# A nanobody against a Sphingobium S24 family peptidase

The target is an S24 family peptidase from Sphingobium, possibly a single domain of it.

Target sequence: MSTPAERLRFARERAGFQSAKDAAASLGVPASTYIGHENGSRGIPRDRAPQYARKFKVTEEWLLYGKGEVDAEPEVPEGAERVVQVPLLGDVPAGPVREAVRHSRGFVLIPESEAPKDSYALRVSGESMNVHAPNGCTIIINPNDIDLFEGRRYVVRTGEGEATFKEYREGPARLVAVSTYDDYEDIRLGGEPIEVLGRVISVTTRL

Starting nanobody, numbered sequentially: DVQLVESGGGLVQPGGSLRLSCAASESISKRAPRAWYRQGPGEQRELVAVIYSTGGIDYADSVKGRFTISRDNAKNMVYLLMSNLRPEDTAVYYCNRMVGRPWGQGTQVTVSS

Backbone model:
């Protein structure tokens, strides 16, 4: 069970700050103050927690209490931001996404700042992730982001099976369904690695 | 392409030690999980050790107490220190991100008297 200090250190390192001093400088917080929060000698003040959560792109709830989503949703500025077309595909591409675009079924419009290179969209079929991605919704996949981090979601393929959408958890390392149904079994990692086809970075649902 | 390159293998006597290295290209996240696997002659590939993104570590029972996994985030390196080696540890050792393809070429460890 992690502590707020341990979660803060994890968030700092994940955000790319090599040292606590670098993070403190970027935050505008005295180094001794920040280090005390990260090493656990003092609790993270509730007044300060929003600043840390925003800087490191994590949720305040997870930082303070270890609950909920790790990743904060990015703020989307209104107005003049360019949008790009992300191809909607019928299935995970077998080869490069550029080749699959010729067979796309349409496009999804996404702000340019939220559409990593080579992103594509798929329509979800099934209920295994229905808490976050109901059947029939559209998910956006970054095929270049395949490194596994706790709480992130991925399109994966197992053996000869179809591509599927799962959440990664640690302790033990596994892929899980996040569903209102409880009959999906975890896929334990530890034998042959499972093929990770990309990170699911957003979900779009028609209303 | 993303690459992990294994090195440090060799021939060693029983009871000896080796340190394996896993170099990752800059495109691979420094904090992503890393695992060592091995495949002995005629055996299936098996997990040996893993260091998780959270810093947690697990070992296979067969190597617990003899092998130590570690990482150097600044260099994007992961190591496997193998001590008190046995003939049964003879295998090709592979580093992987716990995400399928591709496997590297691996590094051969041979423990023989």
């Amino acid at each position: 069970m992690s502590t707020p200090a341990e979660r803060l250190r994890f968030a700092r390192e994940r955000a790319g700050f090599q040292s606590a001093k670098d993070a403190a400088a970027s935050l505008g917080v005295p180094a001794s103050t920040y280090i005390g929060h990260e090493n656990g000698s003092r609790g993270i003040p509730r007044d300060r927690a929003p600043q840390y959560a925003r800087k490191f792109k994590v949720t305040e709830e997870w930082l303070l209490y270890g609950k909920g989503e790790v990743d904060a949703e990015p703020e989307v500025p209104e107005g003049a931001e360019r949008v790009v077309q992300v191809p909607l595909l019928g299935d995970v591409p077998a080869g490069p996404v550029r080749e699959a675009v010729r067979h796309s079924r349409g496009f999804v419009l996404i702000p340019e700042s939220e559409a990593p290179k080579d992103s594509y969209a798929l329509r979800v079929s099934g209920e295994s992730m229905n808490v976050h991605a109901p059947n029939g919704c559209t998910i956006i996949i970054n095929p270049n982001d395949i490194d596994l981090f706790e709480g992130r979601r991925y399109v994966v393929r197992t053996g000869e099976g179809e591509a599927t959408f799962k959440e990664y958890r640690e302790g033990p390392a596994r892929l899980v369904a996040v569903s209102t149904y409880d009959d999906y079994e975890d896929i334990r990692l530890g034998g042959e690695p499972i093929e990770v086809l990309g990170r699911v970075i957003s979900v779009t649902t028609r209303l | 392409d993303v690459q992990l390159v294994e090195s440090g293998g060799g021939l060693v006597q029983p009871g000896g030690s080796l340190r394996l290295s896993c170099a990752a290209s800059e495109s691979i996240s420094k904090r992503a999980p890393r695992a060592w696997y091995r495949q002995g002659p005629g055996e299936q590939r098996e997990l040996v050790a893993v260091i998780y993104s959270t810093g947690g570590i697990d070992y296979a029972d067969s190597v617990k107490g003899r092998f130590t996994i570690s990482r150097d985030n600044a260099k994007n390196m992961v190591y496997l220190l193998m001590s008190n080696l046995r003939p049964e540890d003879t295998a090709v050792y592979y580093c992987n991100r716990m995400v399928g393809r591709p496997w590297g070429q691996g590094t051969q460890v041979t423990v023989s008297s």

Every structure here, and every gain, loss or tie, comes from computation rather than measurement.

## The CDR2 and CDR3 contacts

Let's begin with Y52->N and R97->K. The nanobody's Y52, in CDR2, rests against target E170 and A173, while R97, in CDR3, lies against target I146 and forms a salt bridge with D147. This candidate is predicted to bind far more weakly, and no reliable pose emerges. Losing the aromatic ring or arginine's broad charged tip could be responsible. The starting design remains our template, the best design so far.

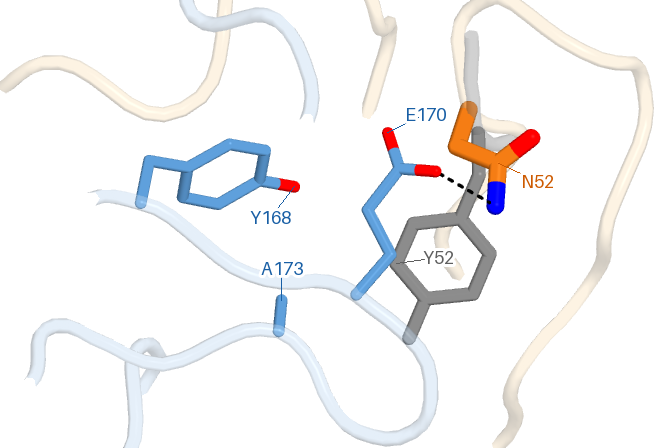
Y52->N near target Y168, E170 and A173, with the old side chain gray, the new one orange and target residues blue. Here and below, any dashes link polar atoms that lie close in one sampled model; a bond that most other predictions lack is treated as absent in the text.

Next come I57->T and V99->T. I57, in CDR2, has no lasting contact, and V99, in CDR3, sits against target L148 and V196. The modelled interface improves greatly, and both mutations enter the template. T57 still makes no lasting contact, but T99 meets I146 and V196 and forms a backbone hydrogen bond with V196. Threonine keeps valine's branched shape and may suit pairing with this target strand, though we cannot separate the two mutations.

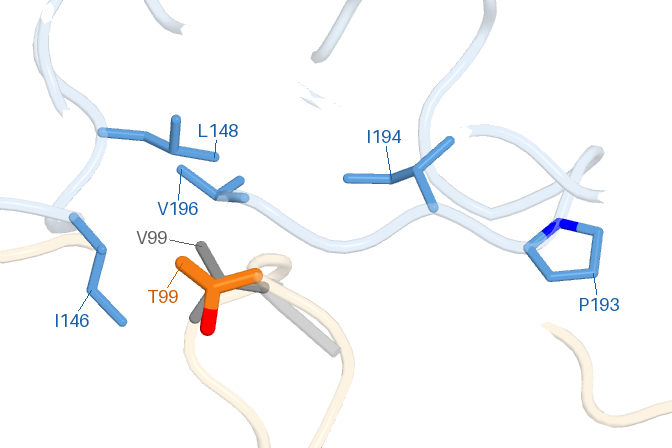
V99->T among target I146, L148, P193, I194 and V196.

Now take T99->G, at the residue touching target I146 and V196. The calculation strongly disfavors it and finds no dependable pose. Glycine offers no side chain to bury and loosens the backbone, which probably undermines the strand pairing. We keep T99.

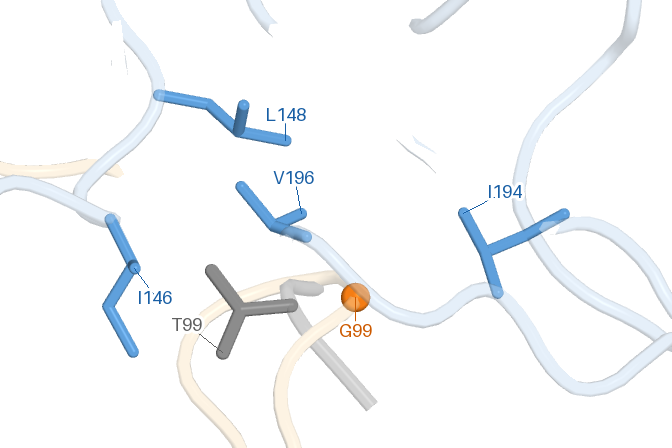
T99->G beside target I146, L148, I194 and V196.

One position back, we try M98->L, where methionine nestles against target Y168, A173 and L189. We expect a much weaker binder, so the template stands. Yet leucine touches the same residues, and the nanobody even gains contacts from A32 to target F149 and from Y37 to target G190. The contacts do not explain this loss.

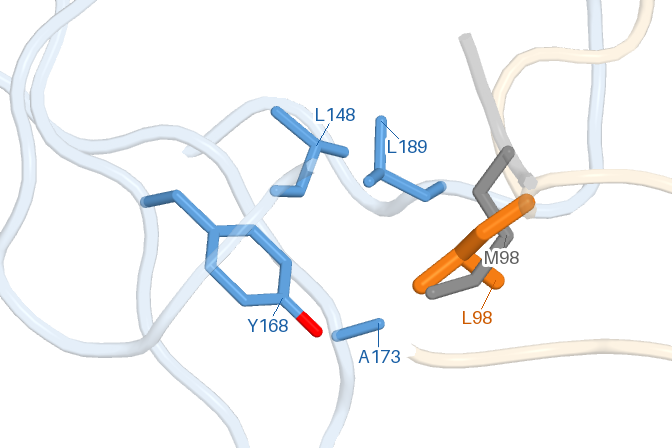
M98->L with target L148, Y168, A173 and L189.

Consider R97->Q with R101->K. These CDR3 arginines form salt bridges with target D147 and E195, respectively, and R97 also touches I146. The modelled interface deteriorates sharply, and both arginines stay. Q97 only grazes D147 and L148, and K101 finds no stable partner. Losing the charge pairs is a plausible cause.

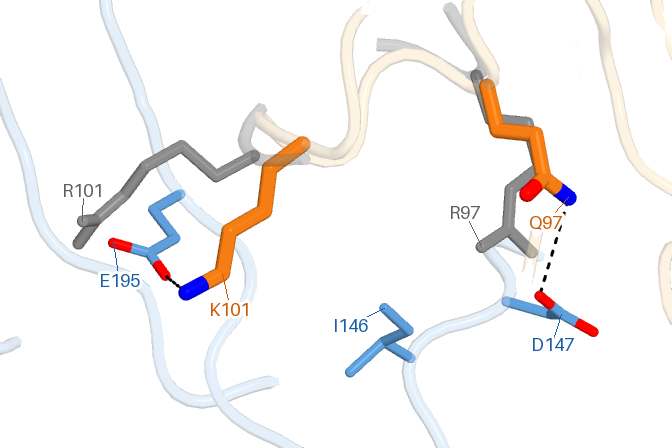
R97->Q and R101->K near target I146, D147 and E195.

## CDR1 and the loop around target L148

In CDR1, the candidate is R31->G with P33->S. R31 just brushes target F149, and P33 leans on L148. This pair is predicted to bind more tightly and joins the template. G31 remains peripheral, but S33 forms a backbone hydrogen bond with L148 and also hydrogen bonds to Y168 and E170. Serine has the backbone NH that proline lacks, which may help, although G31 could contribute. Elsewhere, nanobody S29 engages target D147, while T99 loses its I146 contact and its backbone bond to V196.

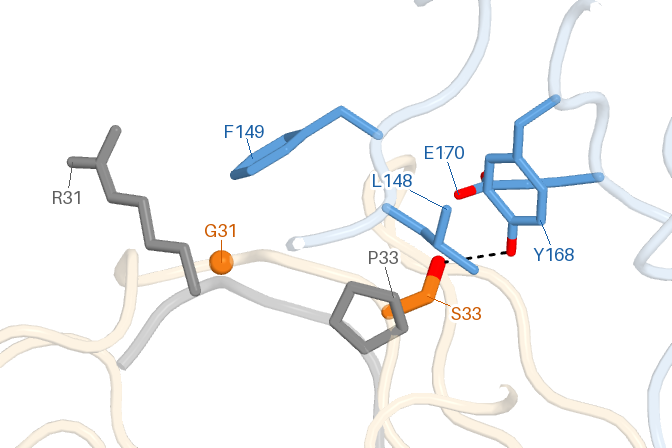
P33->S and R31->G beside target L148, F149, Y168 and E170.

At the same positions we try G31->T and S33->D, replacing the glycine near target F149 and the serine bonded to L148, Y168 and E170. The result is expected to be a far weaker binder and is set aside. T31 hardly touches F149. D33 keeps the bonds to L148 and Y168 but puts a negative charge beside E170, so repulsion is a likely culprit. Nanobody S29 and S53 also lose hydrogen bonds.

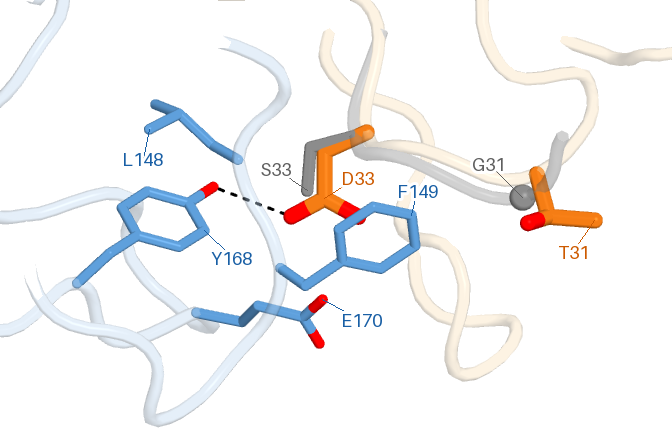
S33->D and G31->T with target L148, F149, Y168 and E170.

Then we have R34->Y and S53->T. R34, in CDR1, forms a salt bridge with target D147. S53, in CDR2, touches F149 and hydrogen bonds to E170 and the backbone of E150. This candidate is heavily disfavored by the calculation, with no trustworthy pose, and the template is unchanged. Tyrosine gives up a charge pair, and threonine's extra methyl may crowd a snug site.

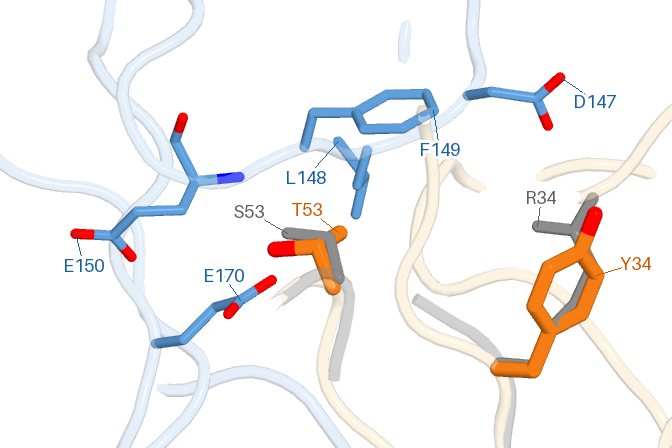
S53->T and R34->Y, overlaid on the template's pose, near target D147, L148, F149, E150 and E170.

## The surface around target E170 and A173

We return to M98->L, now with G31 and S33 in place and the methionine touching target L189. This time the design is predicted to bind more tightly, and L98 enters the template. Leucine settles against A173, while T99 loses contact with V196. The same mutation has thus gone both ways. Perhaps the altered CDR1 shifts how CDR3 sits, though the contacts alone do not account for the reversal.

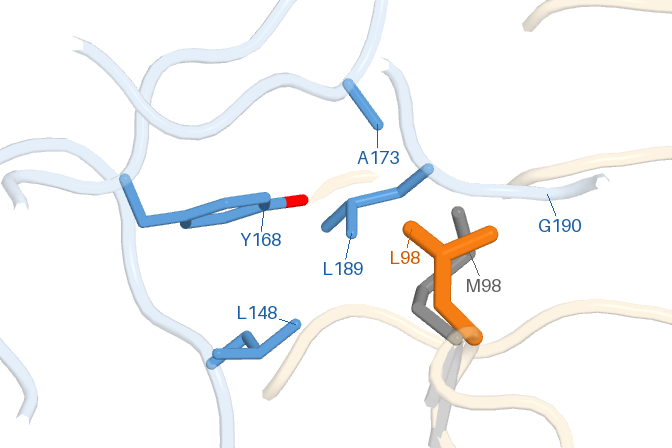
M98->L among target L148, Y168, A173, L189 and G190.

Now we pair Y52->W with L98->Q. Y52 lies along target E170, G171 and A173 and hydrogen bonds to the A173 backbone, and L98 also touches A173. The modelled interface deteriorates badly, leaving no credible pose, so we retain both residues. Tryptophan is bulkier and lacks the hydroxyl, while glutamine brings polarity to a hydrophobic contact. Either could be costly.

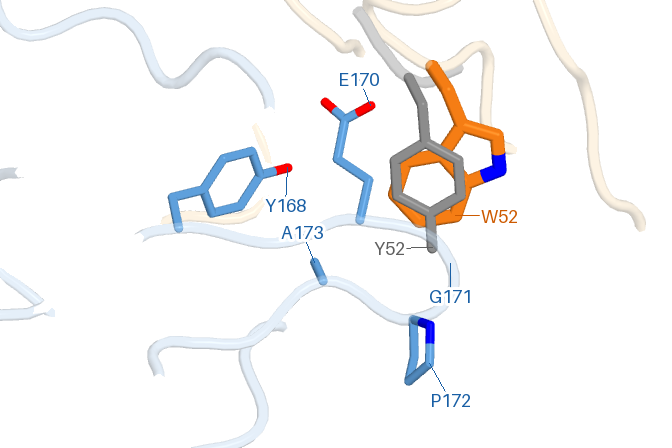
Y52->W beside target Y168, E170, G171, P172 and A173.

Within CDR2, take S53->G and D58->Y. S53 contacts target F149, E150 and E170, whereas D58 only skims G171 and P172. A weaker binder is expected, and neither mutation is kept. G53 retains just its backbone hydrogen bond to E170, Y58 makes no persistent contact, and S33 loses its own bond to E170. The thinner polar network probably explains the decline.

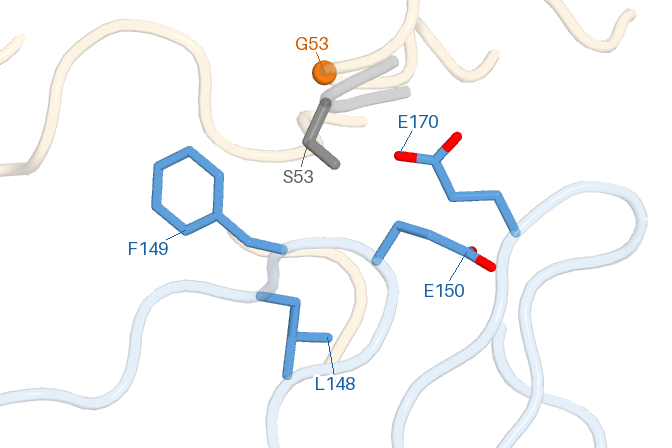
S53->G near target L148, F149, E150 and E170.

The following candidate, S33->R with S53->K, replaces two serines that hydrogen bond to target E170. It is predicted to bind much more weakly and cannot be placed with confidence. Positive charges might seem a match for glutamate, but these long side chains probably lack room. The serines stay.

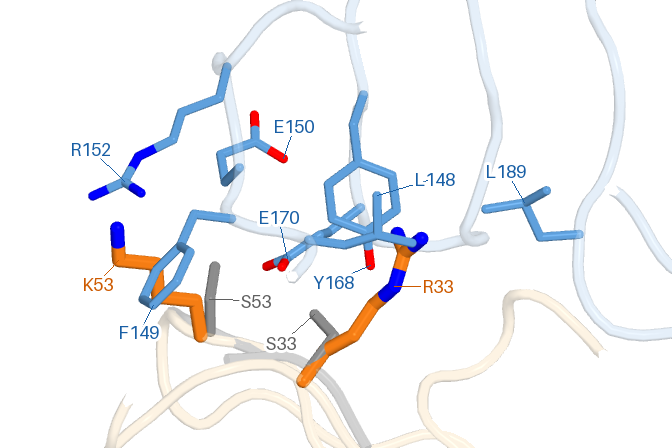
S33->R and S53->K, overlaid on the template's pose, with target L148, F149, E150, R152, Y168, E170 and L189.

## Around target D147 and P193

Here is S27->A, at a CDR1 residue that scarcely reaches target D147. Predicted binding is about the same, and the template keeps S27. Alanine makes equally faint contact, suggesting that the hydroxyl does little for the interface.

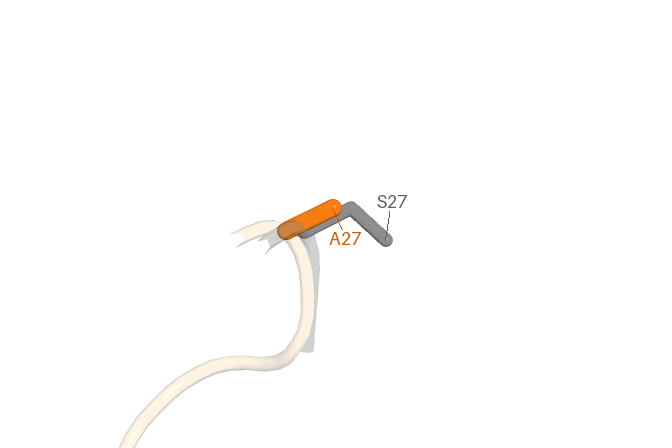
S27->A, with the template overlaid on the new pose and no target residue close enough to draw.

We next combine Y52->R and R97->V, changing the ring against target E170, G171 and A173 and the arginine against I146 and D147. The calculation disfavors this by a wide margin and yields no convincing pose, so the template holds. The ring and the salt bridge are both removed. Every candidate altering either position has fared poorly in the predictions, but always with a second mutation present.

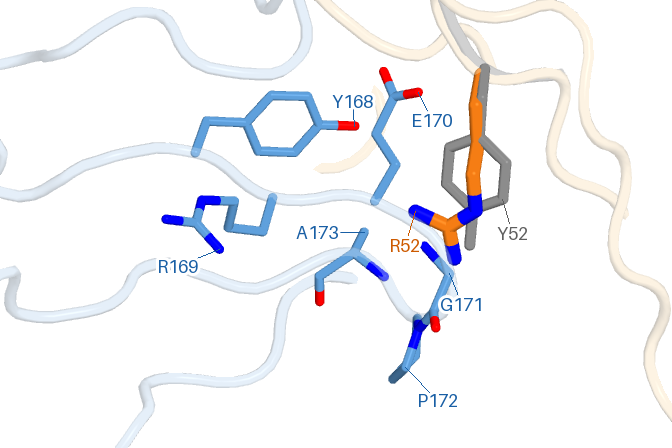
Y52->R, overlaid on the template's pose, along target Y168 to A173.

What about R101->Y? In this template, R101 rests on target P193. The modelled interface is essentially unchanged, and we keep arginine. Tyrosine rests on P193 too, so charge seems dispensable here. That hints that R97->Q caused the earlier loss alongside R101->K, although that template was different.

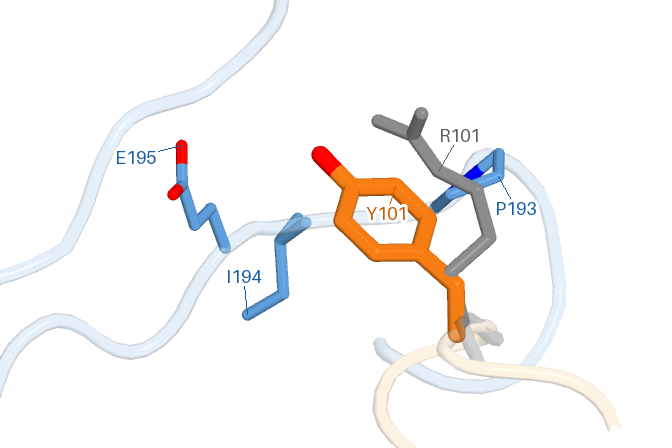
R101->Y beside target P193, I194 and E195.

Now take S33->V with G100->D. S33 bonds to target L148, Y168 and E170, while G100, in CDR3, barely reaches P193. The candidate is expected to bind about as well as the template, which stays. V33 preserves the backbone bond to L148 and packs against L148 and Y168 without serine's other hydrogen bonds. D100 contacts P193 through E195 and takes over the I194 backbone bond from T99, but sits near the like charge of E195. Gains and losses may cancel.

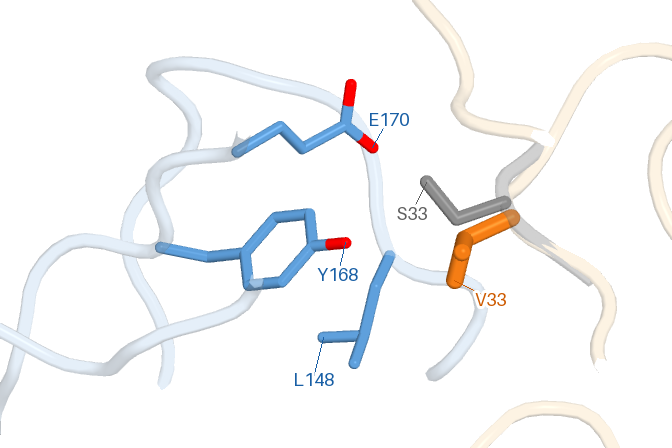
S33->V with target L148, Y168 and E170.

## What this target wants

The best design carries R31->G, P33->S, I57->T, M98->L and V99->T. It has a confidently modelled interface and is predicted to bind far more tightly than the start.

Final nanobody: DVQLVESGGGLVQPGGSLRLSCAASESISKGASRAWYRQGPGEQRELVAVIYSTGGTDYADSVKGRFTISRDNAKNMVYLLMSNLRPEDTAVYYCNRLTGRPWGQGTQVTVSS

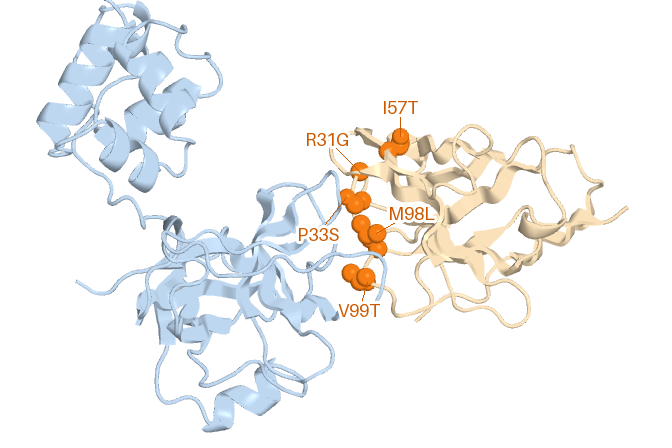
The final complex, with the target pale blue, the nanobody pale orange and the changed side chains as orange spheres.

The predictions favor meeting target D147 with nanobody R34 and R97, supported by S29. Around target E170, they favor compact, uncharged side chains. Position 33 pairs its backbone with target L148 and takes serine, or apparently valine, while S53 and T54 supply hydrogen bonds to E170. Y52 lays its ring along that same target loop. Most of these preferences are inferred from paired mutations.

In CDR3, the calculation favors threonine at 99, whose backbone pairs with target I194 in the final design. A hydrophobic residue seems to suit 98, with leucine preferred only after the CDR1 changes. Positions 27 and 101 look more forgiving.

The predictions argue against glycine at 99 and, less directly, against charged residues at 33, resizing S53, replacing Y52 or giving up the arginines that face target D147.